Variants of a nanobody against a FeoA-like domain protein

The target was the ferrous iron transporter FeoA-like domain-containing protein from Verrucomicrobiota.

Target sequence: MPAARQPLSALPVGTKGTVAEIQIPPESRSRLLEMGLLVGTAVELIRFAPLGDPVEIKVRGYHLTLRKHEADLILVQPST

Starting nanobody (VHH), numbered sequentially along the chain: QVQLVESGGALVQPGGSLRLSCAASGFTVSPPTMRWYRQAPGKEREWVAGITSDGGLTSYEDSVKGRFTISRDDARNTVYLQMNSLKPEDTAVYYCAAEVYDKDNGGVRYNYWGQGTQVTVSS

Here is the predicted structure of the unmutated complex.
């Protein structure tokens, strides 16, 4: 059975997951899709800024920053 | 001293409803991101629902969408989980969690957890 899905922002720092679902409203997704953050994309949680927003992730060797509320609405399948 | 106390767990028949509460105290900043998790016997704890601190945006695990609603009452520092159309699969101990960041320590994240409240869905 696959590991339970959880928000990207709920992963431990330094761990990886695969995007399973994007619950961000469709009208607000275009920036993320253009950056290559799609269902099936491997991601690594790199760090949170001091107040928890923004959030830095790694995708295919490059780093992206997300708003905390975006990271809260991206569900991932954690890696083992 | 952050404390989270869950309440509202009960034995209920399939198709029934419950409302869980998570009373929070001891926070010195605005209410943090709050989440509900559940753990069934012999299973790992799983995320169920979340509510953001700033916009009141909510998110749900697929199996509970349309049945569960997370909400918050900032005046009472309480987060709720309204559970409708309950199924035997929803039987678990339900935990609330508060996400905390330490701005002085590079934004190190950790969670405070409540003790849990038992929900049993059985005929």
């Amino acid at each position: 059975m696959p590991a339970a899905r959880q928000p990207l922002s709920a992963l431990p720092v330094g761990t990886k997951g695969t995007v399973a679902e994007i619950q961000i409203p469709p009208e607000s997704r275009s920036r993320l899709l253009e950056m290559g953050l799609l269902v099936g994309t491997a991601v690594e949680l790199i760090r949170f800024a001091p107040l928890g927003d923004p959030v830095e992730i790694k995708v295919r060797g490059y780093h992206l920053t997300l708003r905390k509320h975006e990271a809260d609405l991206i569900l991932v399948q954690p890696s083992t | 001293q952050v404390q989270l106390v869950e309440s509202g767990g009960a034995l209920v028949q399939p198709g029934g409803s419950l409302r869980l509460s998570c009373a929070a105290s001891g926070f010195t900043v605005s209410p943090p991101t709050m989440r509900w998790y559940r753990q069934a016997p012999g299973k790992e704890r799983e995320w169920v629902a979340g509510i953001t601190s700033d916009g009141g945006l909510t998110s749900y695990e697929d199996s509970v969408k349309g049945r569960f609603t997370i909400s918050r009452d900032d005046a009472r520092n309480t987060v709720y989980l309204q559970m409708n159309s309950l199924k035997p699969e929803d039987t678990a101990v339900y935990y609330c969690a508060a996400e905390v960041y330490d701005k002085d320590n590079g934004g190190v994240r950790y969670n405070y957890w409540g003790q849990g409240t038992q929900v049993t869905v059985s005929s």

All structures and binding outcomes were predicted by computation, and none was measured.

The first mutant carried Asp54→Glu in CDR2 and was predicted to bind more strongly than the starting design. Asp54 had made no stable contact, whereas the glutamate just reached His69 in a target helix. The extra methylene may have brought the acidic group nearer the histidine, although so light a contact was thin evidence for a mechanism. This mutant became the incumbent, the best design so far and the base for further edits.

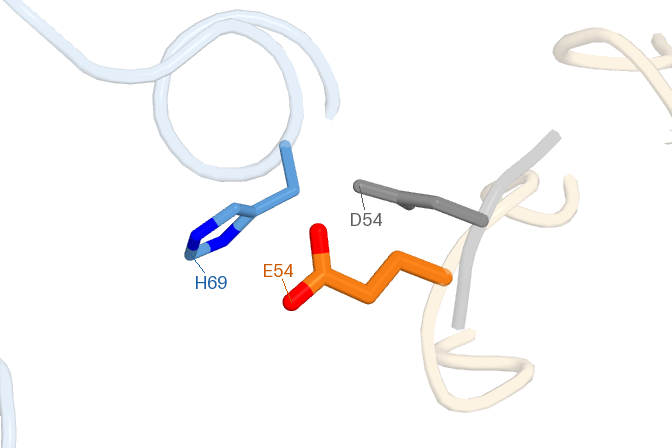
Asp54→Glu beside target His69, with the old side chain in gray, the new one in orange and the target in blue. Throughout, dashed lines are the polar contacts of just the one model drawn; the discussion ignores those that don't recur across predictions.

For Val100→Glu with Asn111→Asp, both in CDR3, the computed outcome against the incumbent was a gain. Neither position contacted the target consistently before or after. Nearby, however, binder Lys103 gained a backbone-to-backbone hydrogen bond with target Pro50, and binder Arg109 gained a hydrogen bond to the backbone of target Ala10. The edits may have acted indirectly by settling the loop, but their contributions could not be separated. Both were kept.

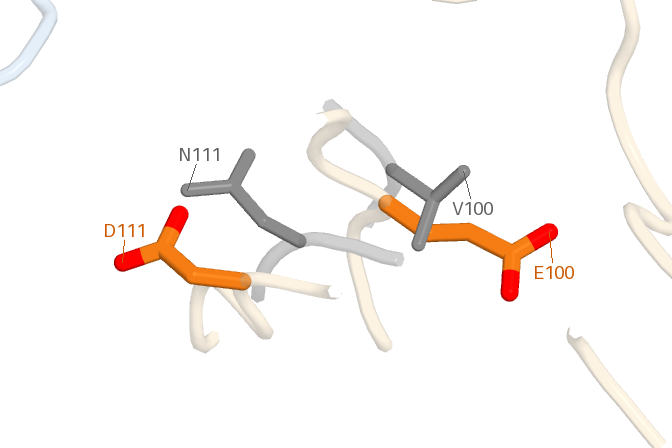
Val100→Glu and Asn111→Asp, with no target residue close enough to be drawn.

The CDR3 mutant Arg109→Ile had far lower predicted affinity than the incumbent and was discarded. The arginine had hydrogen-bonded to the backbone of target Ser9, Ala10 and Leu11 while resting against Ala10 and Phe48. With isoleucine, no reliable complex was obtained. A guanidinium group on a long side chain can donate to several backbone carbonyls at once, and losing that ability probably removed an anchor.

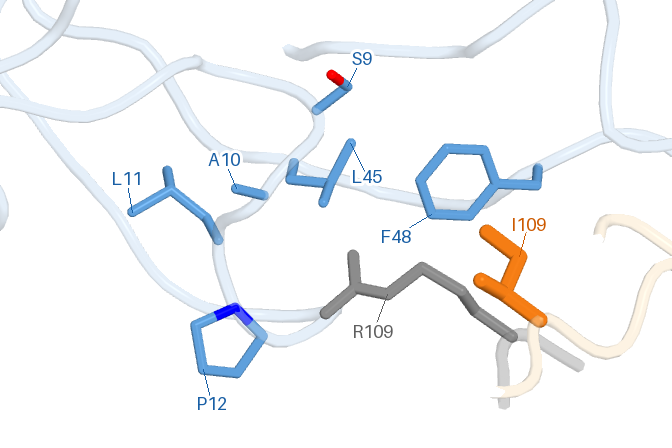
Arg109→Ile, overlaid on the incumbent's pose, with target Ser9, Ala10, Leu11 and Phe48.

Carrying Thr33→Lys in CDR1 and Arg109→Phe, the binder was predicted to interact far more weakly than the incumbent, and its position on the target was uncertain. Thr33 had hydrogen-bonded to target Lys68 and Asp72, so a lysine there risked both crowding and repulsion from Lys68. Phenylalanine offered a flat surface for packing but none of the arginine's hydrogen-bond donors. Either edit could have caused the loss, and neither was kept.

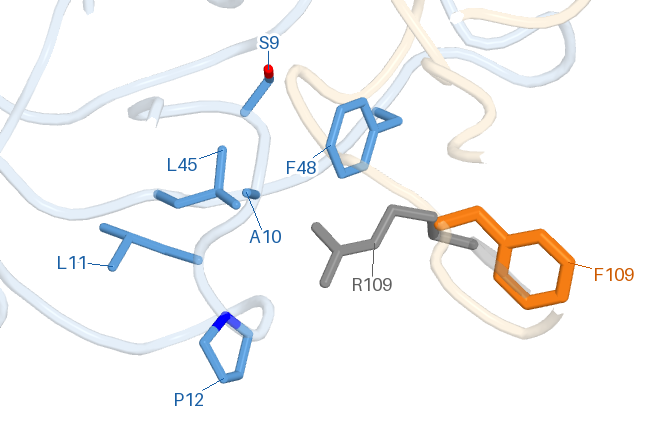
Arg109→Phe, overlaid on the incumbent's pose, with target Ser9, Ala10, Leu11 and Phe48.

The modelled outcome for Gly55→Glu in CDR2 with Gly106→Pro in CDR3 was a gain over the incumbent. Glu55 lay against target His69, where glycine had made no lasting contact. Pro106 packed against target Pro50, replacing glancing contacts with Phe48 and Pro50. Binder Gly107 also gained a backbone-to-backbone hydrogen bond with Phe48 in a target strand, while binder Lys103 lost its hydrogen bond and packing with target Pro50. Proline may have stiffened the loop in a useful shape, but the gain belonged to the pair, and both edits entered the incumbent.

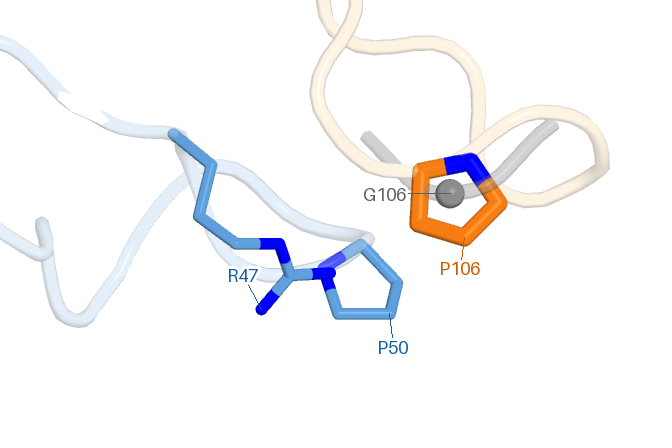
Gly106→Pro with target Arg47 and Pro50.

Mutant Glu55→Leu had lower predicted affinity than the incumbent and was dropped. Leucine still lay against target His69, so contact alone did not seem sufficient. The comparison suggested that the histidine, which is polar and can carry a positive charge, was better matched by a carboxylate than by a hydrocarbon of similar size.

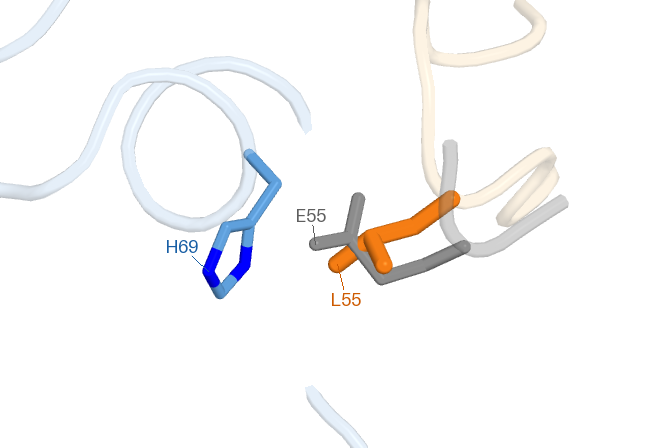
Glu55→Leu beside target His69.

With Arg109→Ile introduced again, now in the background containing Glu55 and Pro106, the modelled interaction was far weaker than the incumbent's. Once more the binder could not be placed with confidence, and the edit was rejected. The contacts gained elsewhere apparently could not make up for the arginine's hydrogen bonds to target Ser9, Ala10 and Leu11.

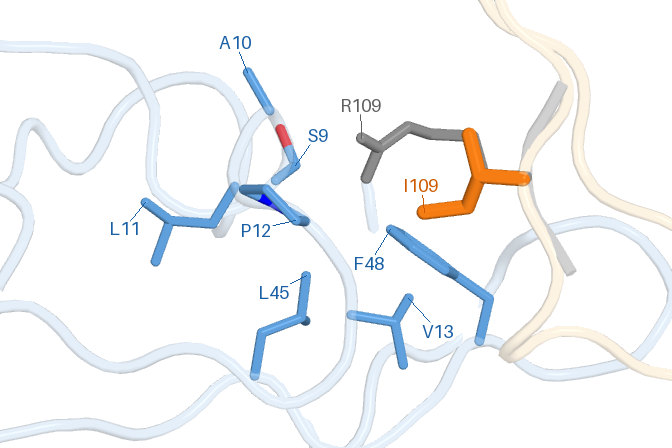
Arg109→Ile, overlaid on the incumbent's pose, with target Ser9 to Val13, Leu45 and Phe48.

For Arg109→Thr, the predicted outcome was a large loss, and the incumbent stood. No dependable binding geometry emerged. Threonine has a hydroxyl, but it was presumably too short to reach the target backbone and cover target Phe48 as arginine had. A small polar residue thus served no better than a hydrophobic one at holding the complex in place.

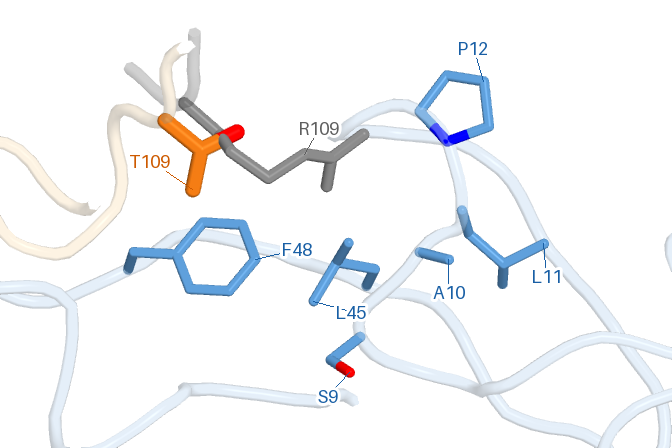
Arg109→Thr, overlaid on the incumbent's pose, with target Ser9, Ala10, Leu11 and Phe48.

The CDR2 mutant combining Thr52→Arg and Ser59→Thr had far lower computed affinity than the incumbent and was set aside. Thr52 had sat against target His69 and Asp72, while Ser59 had only grazed target Gln23, Asp72 and Leu73. The mutant complex was too uncertain to interpret. Although arginine could in principle pair with the aspartate, it may have been too large for a site so close to the helix. An effect of Thr59 could not be excluded.

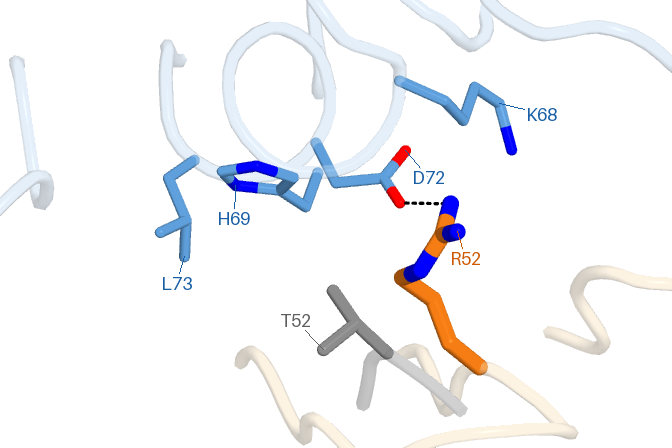
Thr52→Arg with target Lys68, His69, Asp72 and Leu73.

Carrying Arg35→Leu in CDR1 and Thr52→Ser, the binder was expected to bind far more weakly than the incumbent, and it adopted no convincing pose. Arg35 had formed a salt bridge with target Asp72, hydrogen-bonded to target Ser9 and contacted Ala10. Leucine could supply neither polar interaction, and serine lacked the methyl group that probably helped Thr52 fit against the helix. Neither edit was retained.

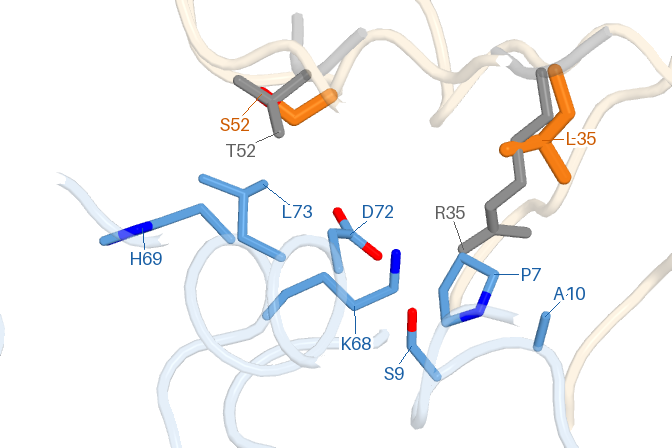
Arg35→Leu and Thr52→Ser, overlaid on the incumbent's pose, with target Ser9, Ala10, His69 and Asp72.

The computed outcome for Arg35→Glu with Thr52→Ser was a large loss against the incumbent, again without a reliable complex. Arg35 had lain near the like charge of target Lys68, which a glutamate might have turned to advantage. The reversal would, however, also have replaced the salt bridge to target Asp72 with repulsion. The mutant was discarded, and because both Arg35 mutants included Ser52, the cost of losing the arginine alone remained unknown.

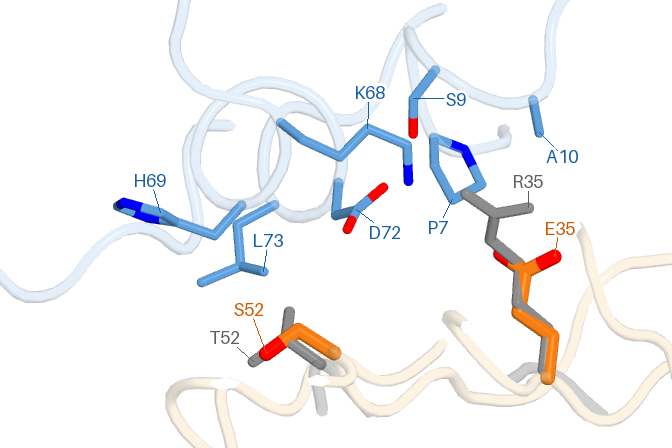
Arg35→Glu and Thr52→Ser, overlaid on the incumbent's pose, with target Ser9, Lys68, His69 and Asp72.

The mutant pairing Glu55→Arg with Glu99→Ala in CDR3 had far lower predicted affinity than the incumbent and was not kept. Arg55 only brushed target His69. Ala99 lost the glutamate's salt bridge to target Lys68 and made no stable contact in its place. Relief of the like-charge approach to target Asp72, and a new backbone hydrogen bond between binder Asp102 and target Leu51, evidently did not offset the removal of both acids.

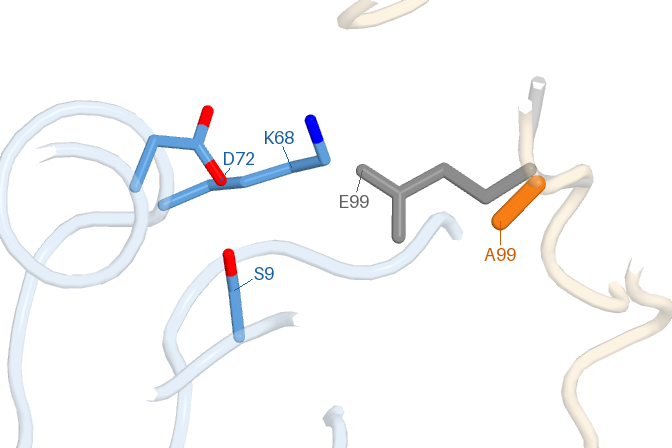
Glu99→Ala with target Ser9, Lys68 and Asp72.

With Tyr101→Ser and Pro106→Tyr in CDR3, the predicted interaction was weaker than the incumbent's. Tyr101 had nestled against target Phe48, Leu51, Gly52 and Lys68, of which serine retained only Leu51. Tyr106 spread across target Arg47, Ala49 and Pro50, a wider patch than proline had covered. That added surface seemed insufficient to repay the loss of the ring at 101, the proline's rigidity, or both, and the edits were dropped.

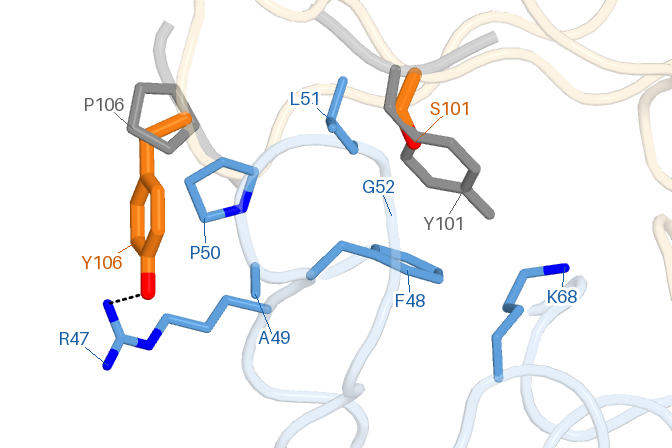
Tyr101→Ser and Pro106→Tyr with target Arg47 to Gly52 and Lys68.

For Thr52→Asn with Glu55→Ala, the modelled outcome was a large loss, leaving the incumbent unchanged. Asn52 touched and hydrogen-bonded to target Asp72, but neither new residue maintained contact with target His69. Binder Arg109 also lost its packing against target Ala10. Uncovering the histidine may have cost more than the added hydrogen bond returned.

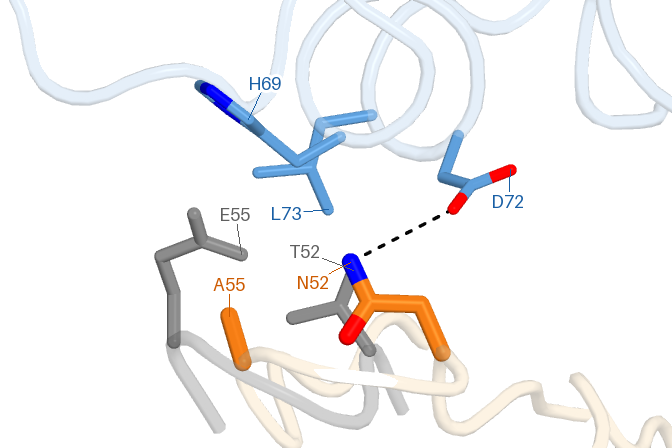
Thr52→Asn and Glu55→Ala with target His69, Asp72 and Leu73.

Mutant Glu99→Tyr had far lower computed affinity than the incumbent and was rejected. The tyrosine leaned on target Ala10 but gave up the salt bridge to target Lys68. Binder Asp102 gained a backbone hydrogen bond with target Leu51, and binder Arg35 no longer sat close to target Lys68, yet neither change compensated. This single edit pointed to a need for negative charge at position 99, consistent with the earlier mutant containing Ala99.

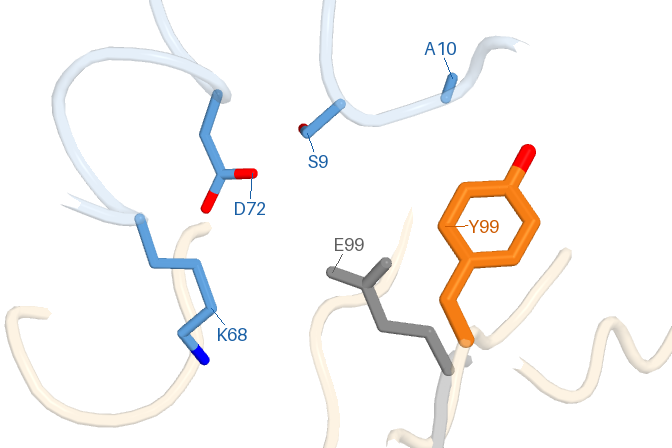
Glu99→Tyr with target Ser9, Ala10, Lys68 and Asp72.

Carrying Thr52→Ser and the CDR3 edit Gly107→Ser, the binder formed a far weaker predicted interaction than the incumbent. Ser52 lost target His69 and only skimmed Asp72. Ser107 preserved the backbone hydrogen bond to target Phe48 and added contact with Arg47. Elsewhere, binder Glu54 approached the like charge of target Asp53, and binder Arg109 stopped packing against target Ala10. These changes suggested a small shift in the binder's seating, which could not be assigned to either edit. Neither was kept.

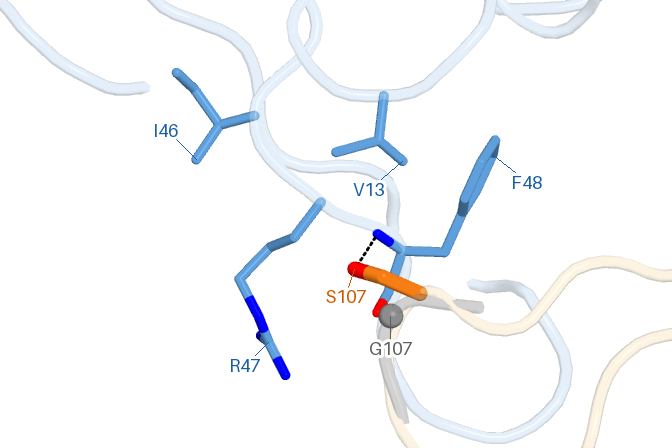
Gly107→Ser with target Val13, Ile46, Arg47 and Phe48.

The predicted outcome for Lys103→Gln with Gly107→Glu, both in CDR3, was a large loss against the incumbent. Gln103 settled against target Leu51, which lysine had touched only lightly. Glu107 lost the backbone hydrogen bond to target Phe48 and made only marginal contact with Val13 and Phe48. A bulky side chain may have kept the loop from approaching the strand, although that edit was not tested alone. The mutant was discarded.

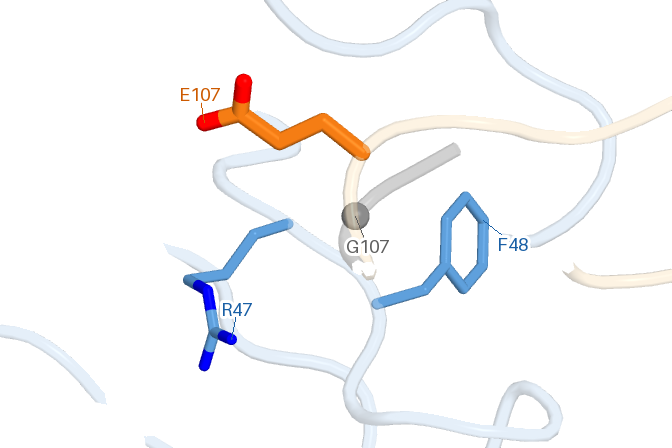
Gly107→Glu with target Arg47 and Phe48.

The best design overall was therefore the fifth mutant, which carried Asp54→Glu, Gly55→Glu, Val100→Glu, Gly106→Pro and Asn111→Asp. It was predicted to bind far better than the starting design, and its interface was modelled with confidence.

Final sequence: QVQLVESGGALVQPGGSLRLSCAASGFTVSPPTMRWYRQAPGKEREWVAGITSEEGLTSYEDSVKGRFTISRDDARNTVYLQMNSLKPEDTAVYYCAAEEYDKDNPGVRYDYWGQGTQVTVSS

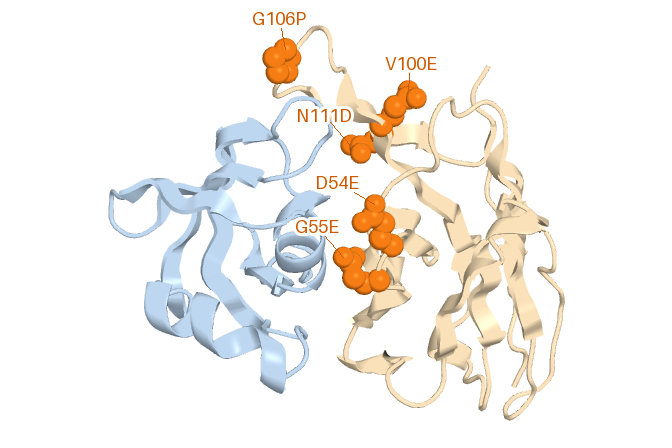
The final complex, with the target in pale blue, the binder in pale orange and the side chains that differ from the start as orange spheres.

Taken together, the predictions favored a binder that matched the target's polar groups closely. The clearest requirements, each supported by single edits, were Arg109 for hydrogen bonding to the target backbone from Ser9 to Leu11, and Glu99 for the salt bridge to target Lys68. At binder position 55, glutamate was preferred to leucine beside target His69. Paired edits gave less direct support to binder Thr33, Arg35 and Thr52 around target Asp72, to aromatic Tyr101 against target Phe48 and Leu51, and to Pro106 and Gly107, which met target Pro50 and the backbone of Phe48.

The predictions also favored acidic residues at the binder's periphery, at position 54 and jointly at 100 and 111. Framework contacts, including binder Trp47 against target Gln6, Pro7 and Leu75 and salt bridges from binder Asp62 and Lys65 to target Arg5 and Glu21 respectively, were present but untested. The changes to avoid, on these predictions, were replacing the charged anchors with neutral side chains and, more tentatively, uncovering target His69, altering the compact threonine at binder position 52, or adding a side chain at 107.